Biochemist: The target is DDRGK domain-containing protein 1: MTEEQSHSFLTEFINYVKQSKVVLLEDLASQVGLWTQDTINRIQDLLVEGTLTGVMDDWGKFIYIIPEELASVANFI

The starting design is a 79-residue minibinder: HKKIKIMLIKLRKRLTGLKKMRHKGFNEYEEILAEPASEEEEKEKEKRESGKLKEILMLSRKIEKTKNMIEKLLKKANQ

Backbone model:
């Protein structure tokens, strides 16, 4: 894969997550042609970078949360 | 070490319970999103969506706090 193809996959990856709101990462992996664990690792990296915001459970579901909502919850603790 | 082991058991049980509650919250959020709503009902549905999301995020913070407590006890047990 070229770097341009990698950026295209990343854009599709992020758009799929944003449109779906609740994503089974196994389905996302199938959609983009990755192993499920590689998909989980990529989501975790994006969360650490701040490129993506949301929460993942231990059963492989991910909820996309816009940064404004995430910050709002932090203000209530 | 006996006191540390007892506390670890309690914290791991708490962590498991919190993770199960969060997973239930994920499923409930998904159900709310899938509910049909008229234009008049849209604002109320959005409130329910947001409320469930805040609940899930609060559980996530409790999970992190519990994980940190376990990590600290494991470091003590290795001294």
């Amino acid at each position: 894969m070229t770097e341009e193809q990698s950026h295209s996959f990343l854009t599709e990856f992020i758009n799929y997550v944003k449109q779906s709101k609740v994503v089974l990462l196994e389905d996302l992996a199938s959609q983009v042609g990755l192993w499920t664990q590689d998909t989980i690792n990529r989501i975790q990296d994006l969360l650490v970078e701040g490129t993506l915001t949301g929460v993942m459970d231990d059963w492989g579901k991910f909820i996309y949360i816009i940064p404004e909502e995430l910050a709002s919850v932090a203000n209530f603790i | 070490h006996k006191k540390i082991k007892i506390m670890l058991i309690k914290l791991r049980k708490r962590l498991t319970g919190l993770k199960k509650m969060r997973h239930k919250g994920f499923n409930e959020y998904e159900e709310i999103l899938a509910e049909p709503a008229s234009e008049e009902e849209e604002k109320e549905k959005e409130k329910r969506e947001s409320g469930k999301l805040k609940e899930i995020l609060m559980l996530s913070r409790k999970i992190e706090k519990t994980k940190n407590m376990i990590e600290k006890l494991l470091k003590k047990a290795n001294q």

Where do they meet?

Structural biologist: Binder helix 1 lies against the target's strands, around Val22, Val55, Asp57, Lys61 and Ile63, and its Asp58–Trp59 loop. Helix 2 reaches target Ile65 and the helical stretch from Glu69 to Phe76. Structures and effects here are all computed, not measured, with each effect reflecting how a prediction scores the interface.

Biochemist: The first round puts tyrosine in place of binder Lys20, asparagine in place of Glu30 and methionine in place of Ser60.

Structural biologist: Glu30 touches target Val22 and pairs with Lys61; the others graze the target. Predicted binding is greatly reduced, with no reliable pose. Losing the salt bridge may contribute.

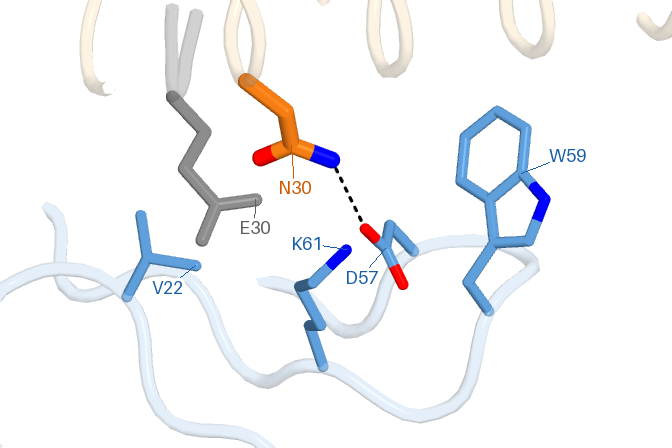
Asparagine in place of Glu30 near target Val22 and Lys61, with old side chains gray, new ones orange and target residues blue. Each close-up shows one of several predicted models, with close polar atoms joined by dashes; the description keeps to bonds found in a majority of the models.

Biochemist: What about proline in place of Lys10 and isoleucine in place of Phe26?

Structural biologist: Lys10 has no lasting contact, while Phe26 spreads over target Val55 to Asp57 and Lys61 to Ile63. Predicted binding is improved, making this the running best. Ile26 keeps target Asp57, Lys61 and Ile63, and binder Ser50 gains a hydrogen bond to target Glu69. A smaller hydrophobe may seat better, though proline could contribute.

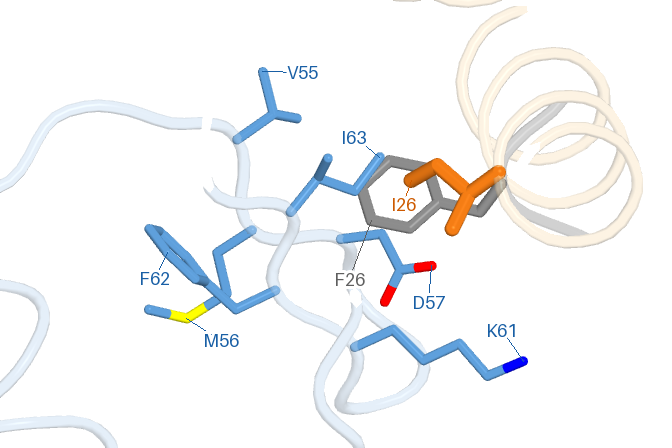
Isoleucine in place of Phe26, with target Val55, Asp57, Lys61 and Ile63.

Biochemist: Next come alanine in place of Glu44, glutamine in place of Glu46 and leucine in place of Ser50.

Structural biologist: Only Ser50 engages the target, through that hydrogen bond. Predicted binding is essentially unchanged, so none is kept. Leu50 rests against target Glu69, perhaps compensating for the lost bond.

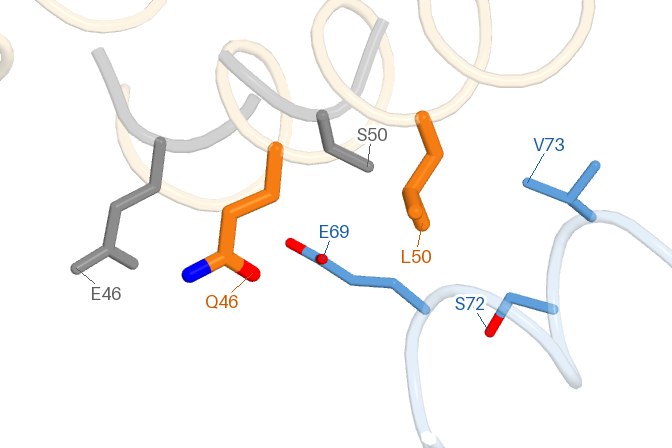
Leucine in place of Ser50 and glutamine in place of Glu46, near target Glu69.

Biochemist: And methionine in place of Ile26, phenylalanine in place of Lys54 and serine in place of Ile56?

Structural biologist: Ile26 sits on the target's strands, Lys54 on its Val73, and Ile56 on its Val55 and Ile63. This scores far below the running best. Met26 and Phe54 broaden their contacts, but Ser56 loses target Ile63. Weaker hydrophobic packing there is one possible cause.

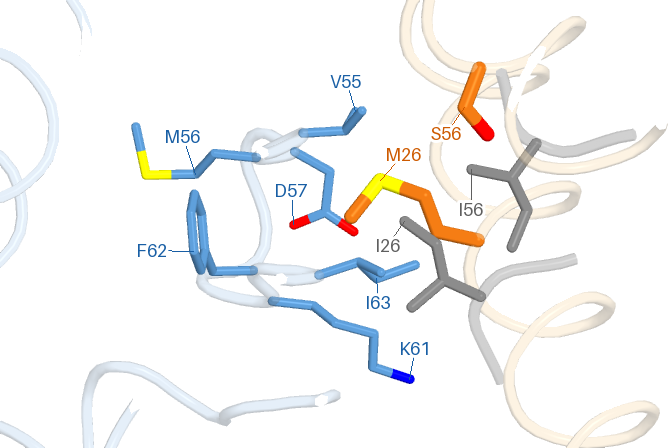
Methionine in place of Ile26 and serine in place of Ile56, with target Val55 and Ile63.

Biochemist: Take asparagine in place of Arg12, and leucine in place of both Glu49 and Ser50.

Structural biologist: Again only Ser50 has a partner, target Glu69. The variant scores above the running best and replaces it. Leu50 touches target Glu69 and Ser72, and binder Lys54 reaches target Phe76. Leu50 brought no gain in its earlier combination, so its companions may matter despite making no steady contact.

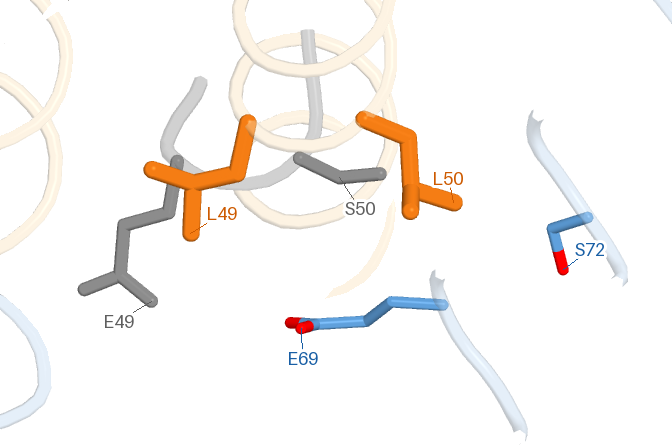
Leucines in place of Ser50 and Glu49, near target Glu69 and Ser72.

Biochemist: Now threonine in place of Ile26, tyrosine in place of Leu50 and valine in place of Leu53?

Structural biologist: Ile26 meets target Asp57, Lys61 and Ile63; Leu50 meets Glu69 and Ser72; Leu53, Ile65 and Glu69. The result is about level, and the running best stays. Thr26 hydrogen-bonds to target Asp57 and Tyr50 to Ser72, while Val53 retains Ile65. The new hydroxyls may offset lost nonpolar surface.

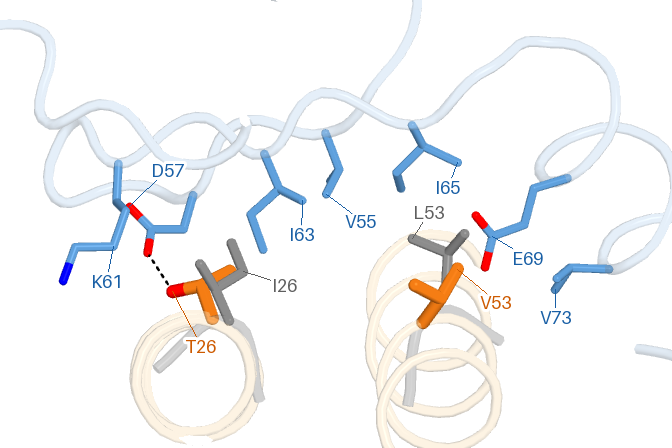
Threonine in place of Ile26 and valine in place of Leu53, with target Asp57 and Ile65.

Biochemist: How about isoleucine in place of Leu50 and glutamate in place of Leu57?

Structural biologist: Leu50 covers target Glu69 and Ser72, and Leu57 covers Ile65 and Val73. Predicted binding is sharply reduced. Ile50 loses steady contact and Glu57 retains only target Val73. Placing a charge on this hydrophobic patch is probably costly.

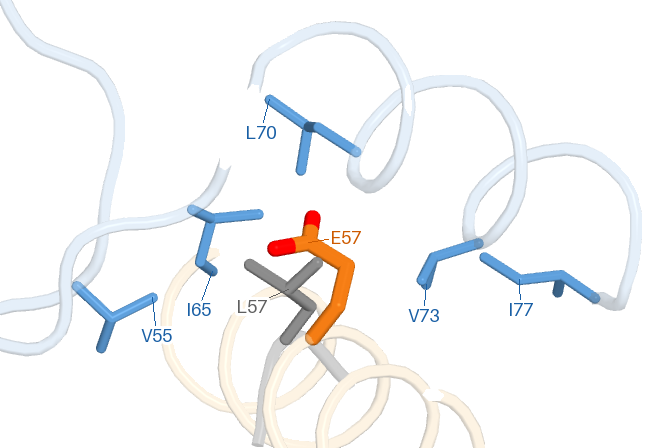
Glutamate in place of Leu57, with target Ile65 and Val73.

Biochemist: Then alanine in place of Glu30, with glutamine in place of Leu57?

Structural biologist: Glu30 pairs with target Lys61, and Leu57 lies on that same patch. This also scores far below the running best. Ala30 keeps target Val22 without the salt bridge, and Gln57 loses target Ile65. Even neutral polarity may suit the patch poorly, but either mutation could be responsible.

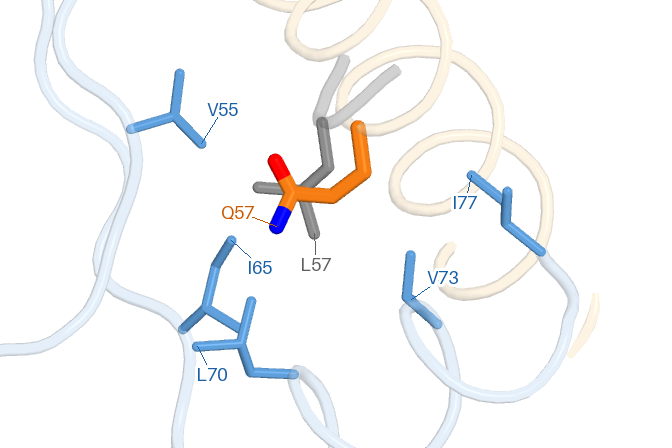
Glutamine in place of Leu57, with target Ile65 and Val73.

Biochemist: Consider aspartate in place of Arg22, proline in place of Asn27 and methionine in place of Leu57.

Structural biologist: Arg22 touches target Val55, Asn27 hydrogen-bonds to Lys61, and Leu57 touches Ile65 and Val73. Predicted binding is reduced. Met57 preserves both contacts, but Pro27 loses the bond and Asp22 shifts to target Trp59. I suspect helix 1, where proline could distort the backbone and aspartate approaches an acidic target loop.

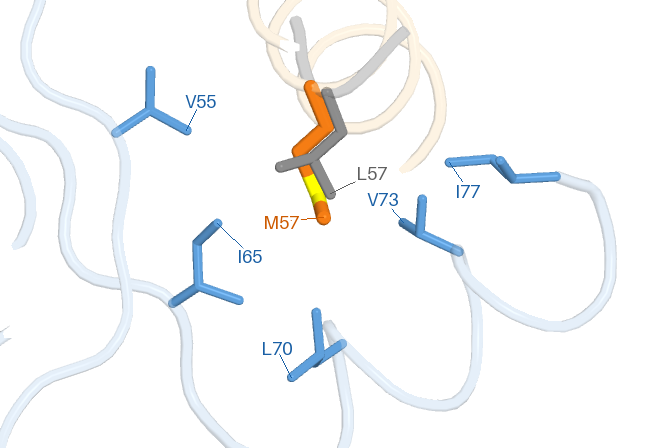
Methionine in place of Leu57, with target Ile65 and Val73.

Biochemist: What follows from tyrosine in place of Ile26 and threonine in place of Tyr29?

Structural biologist: Both original residues touch target Ile63, and Tyr29 also covers Lys21 and Val22. The pair scores far below the running best, without a dependable pose. Phenylalanine fitted at 26, so bulk alone is an unlikely explanation; the added hydroxyl or lost packing at 29 might matter.

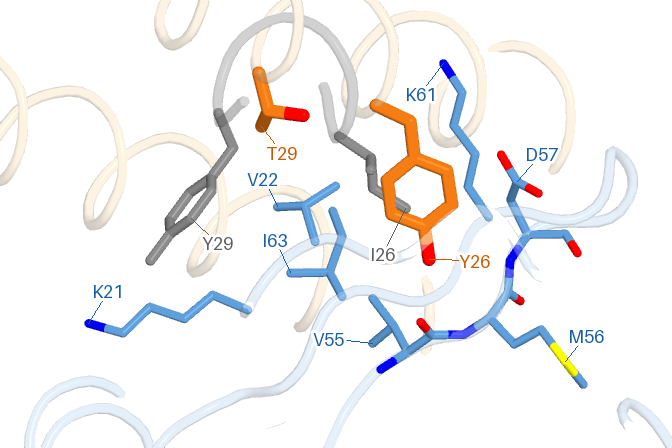
Tyrosine in place of Ile26 and threonine in place of Tyr29, with target Lys21, Val22 and Ile63.

Biochemist: And histidine in place of Asn27, with arginine in place of Tyr29?

Structural biologist: Asn27 bonds to target Lys61, while Tyr29 spans Lys21, Val22 and Ile63. Predicted binding is heavily reduced. His27 only brushes target Lys61, and Arg29 abandons the packing for a salt bridge with target Glu69, apparently too little compensation.

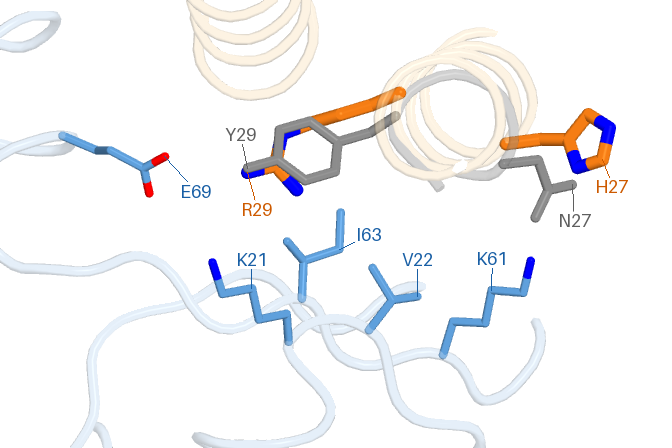
Arginine in place of Tyr29 and histidine in place of Asn27, with target Lys61 and Glu69.

Biochemist: Next, phenylalanine in place of Leu53, tryptophan in place of Lys54 and lysine in place of Arg61.

Structural biologist: Leu53 contacts target Ile65 and Glu69; Lys54, Val73 and Phe76; Arg61, Ile77. This lands far below the running best. Phe53 reaches target Val55, Ile63, Ile65 and Leu70, and Trp54 reaches Val73 and Ile77, but binder Lys61 loses contact. Helix 1 loses contacts too, so the rings may displace the binder.

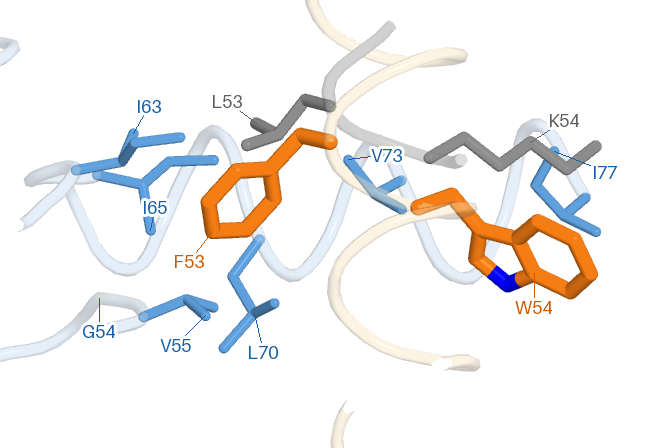
Phenylalanine in place of Leu53 and tryptophan in place of Lys54, with target Ile65, Leu70 and Val73.

Biochemist: What of isoleucine in place of Thr16, leucine in place of Tyr29 and glutamine in place of Glu46?

Structural biologist: Only Tyr29 has steady partners, target Lys21, Val22 and Ile63. Predicted binding is improved, and all three enter the running best. Leu29 keeps target Ile63, Gln46 hydrogen-bonds to Glu69, and binder Ile26 gains target Val55 and Met56. Closer seating and less charge repulsion are plausible, although Gln46 gave no gain in its earlier combination.

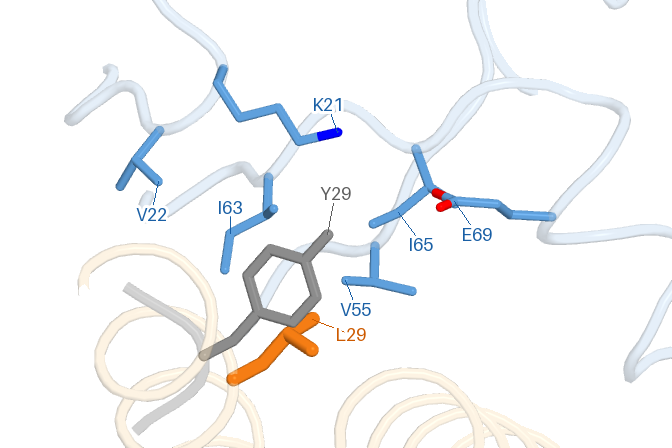
Leucine in place of Tyr29, with target Lys21, Val22 and Ile63.

Biochemist: Now arginine in place of Lys19, and phenylalanine in place of both His23 and Leu53?

Structural biologist: Lys19 pairs with target Asp58, His23 bonds to Asp57 and touches Trp59, and Leu53 meets Ile65, Leu70 and Val73. Predicted binding is much reduced, and the pose is uncertain. Phenylalanine cannot supply histidine's hydrogen bond, and may crowd position 53.

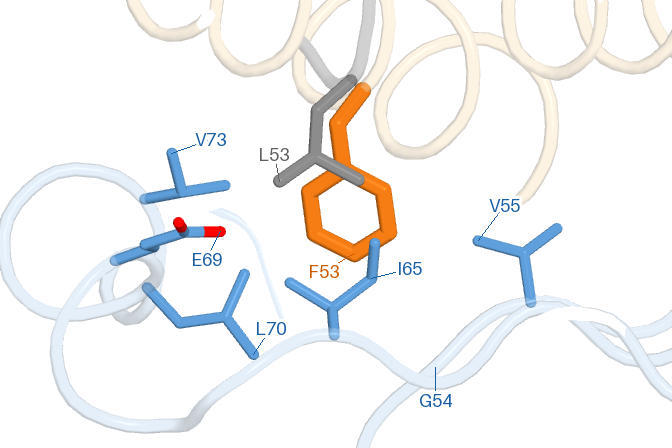
Phenylalanine in place of Leu53, with target Ile65, Leu70 and Val73.

Biochemist: How about leucine in place of Lys20 and valine in place of Leu29?

Structural biologist: Lys20 skims target Trp59, and Leu29 rests on Ile63. This scores below the running best. Leu20 packs against target Trp59 and Val29 adds Val22, yet binder Arg22 loses its salt bridge to target Asp58, and Ile26 loses target Val55 and Met56. Those losses may outweigh the gains.

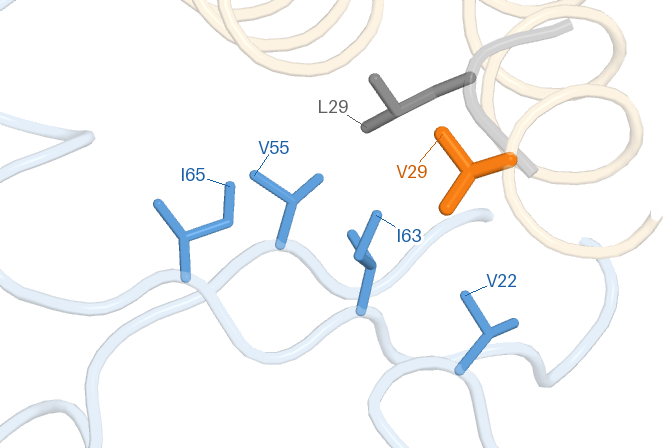
Valine in place of Leu29, with target Val22 and Ile63.

Biochemist: And arginine in place of Lys47, glutamate in place of Gly51 and phenylalanine in place of Ile56?

Structural biologist: Of these, just Ile56 makes contact, with target Val55. Predicted binding is effectively unchanged, so they are not carried forward. Phe56 keeps that contact, suggesting room for a ring, and the others stay clear of the target.

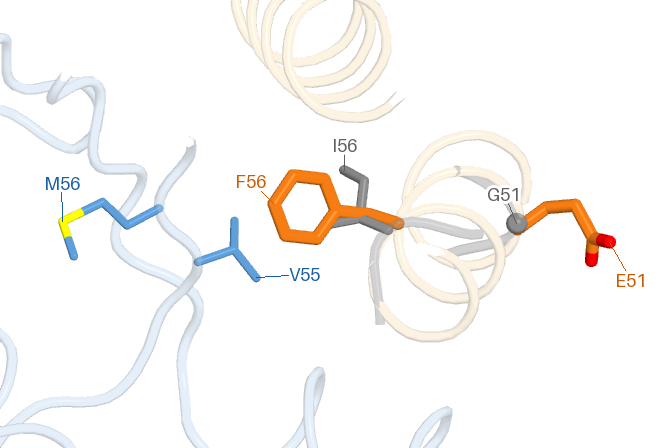
Phenylalanine in place of Ile56 and glutamate in place of Gly51, near target Val55 and Met56.

Biochemist: Take alanine in place of Lys19, aspartate in place of Glu30 and methionine in place of Leu57.

Structural biologist: Lys19 and Glu30 form salt bridges with target Asp58 and Lys61, while Leu57 now touches Leu70 and Ile77. Predicted binding is greatly reduced, and no convincing pose emerges. Alanine removes one charge pair, and the shorter aspartate may strain the other.

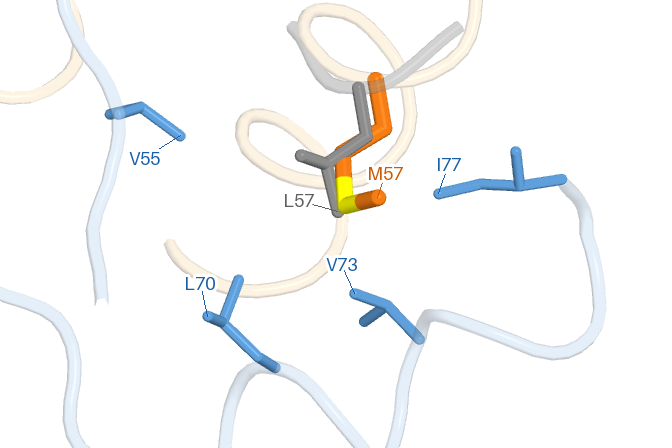
Methionine in place of Leu57, laid onto the earlier design's pose, with target Leu70 and Ile77.

Biochemist: Which design comes out best overall?

Structural biologist: The one carrying Pro10, Asn12, Ile16, Ile26, Leu29, Gln46, Leu49 and Leu50. It scores far above the start, with a confidently predicted interface: HKKIKIMLIPLNKRLIGLKKMRHKGINELEEILAEPASEEEEKEKQKRLLGKLKEILMLSRKIEKTKNMIEKLLKKANQ

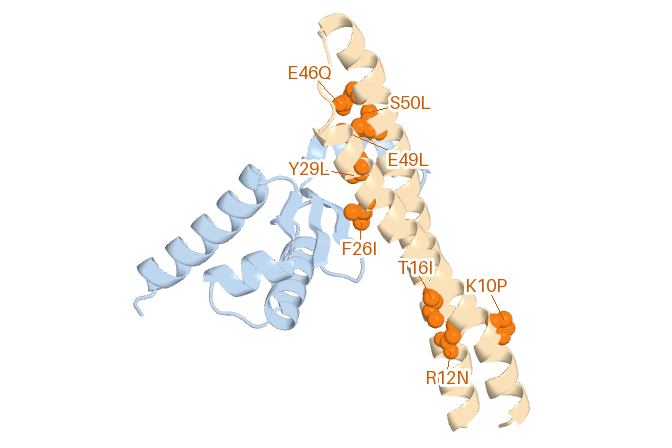
The final complex, with the target pale blue, the binder pale orange and side chains differing from the start as orange spheres.

Biochemist: So what does this target want?

Structural biologist: Mutations came in groups, so individual preferences are inferences. The predictions favor medium-sized hydrophobes: binder Ile26 and Leu29 over target Ile63, and Leu53 and Leu57 over the patch of target Ile65, Leu70, Val73 and Ile77. Position 56 appears to suit a hydrophobe against target Val55, and position 50 accepts leucine or tyrosine.

Around these, they favor keeping polar partners: binder Lys19 and Arg22 for target Asp58, His23 for Asp57, Asn27 and Glu30 for Lys61, and Gln46 for Glu69. They disfavor designs with polar residues at 29 or 57, rings at 53 or 54, or a replacement for Glu30. Extra contacts alone do not reliably improve predicted binding.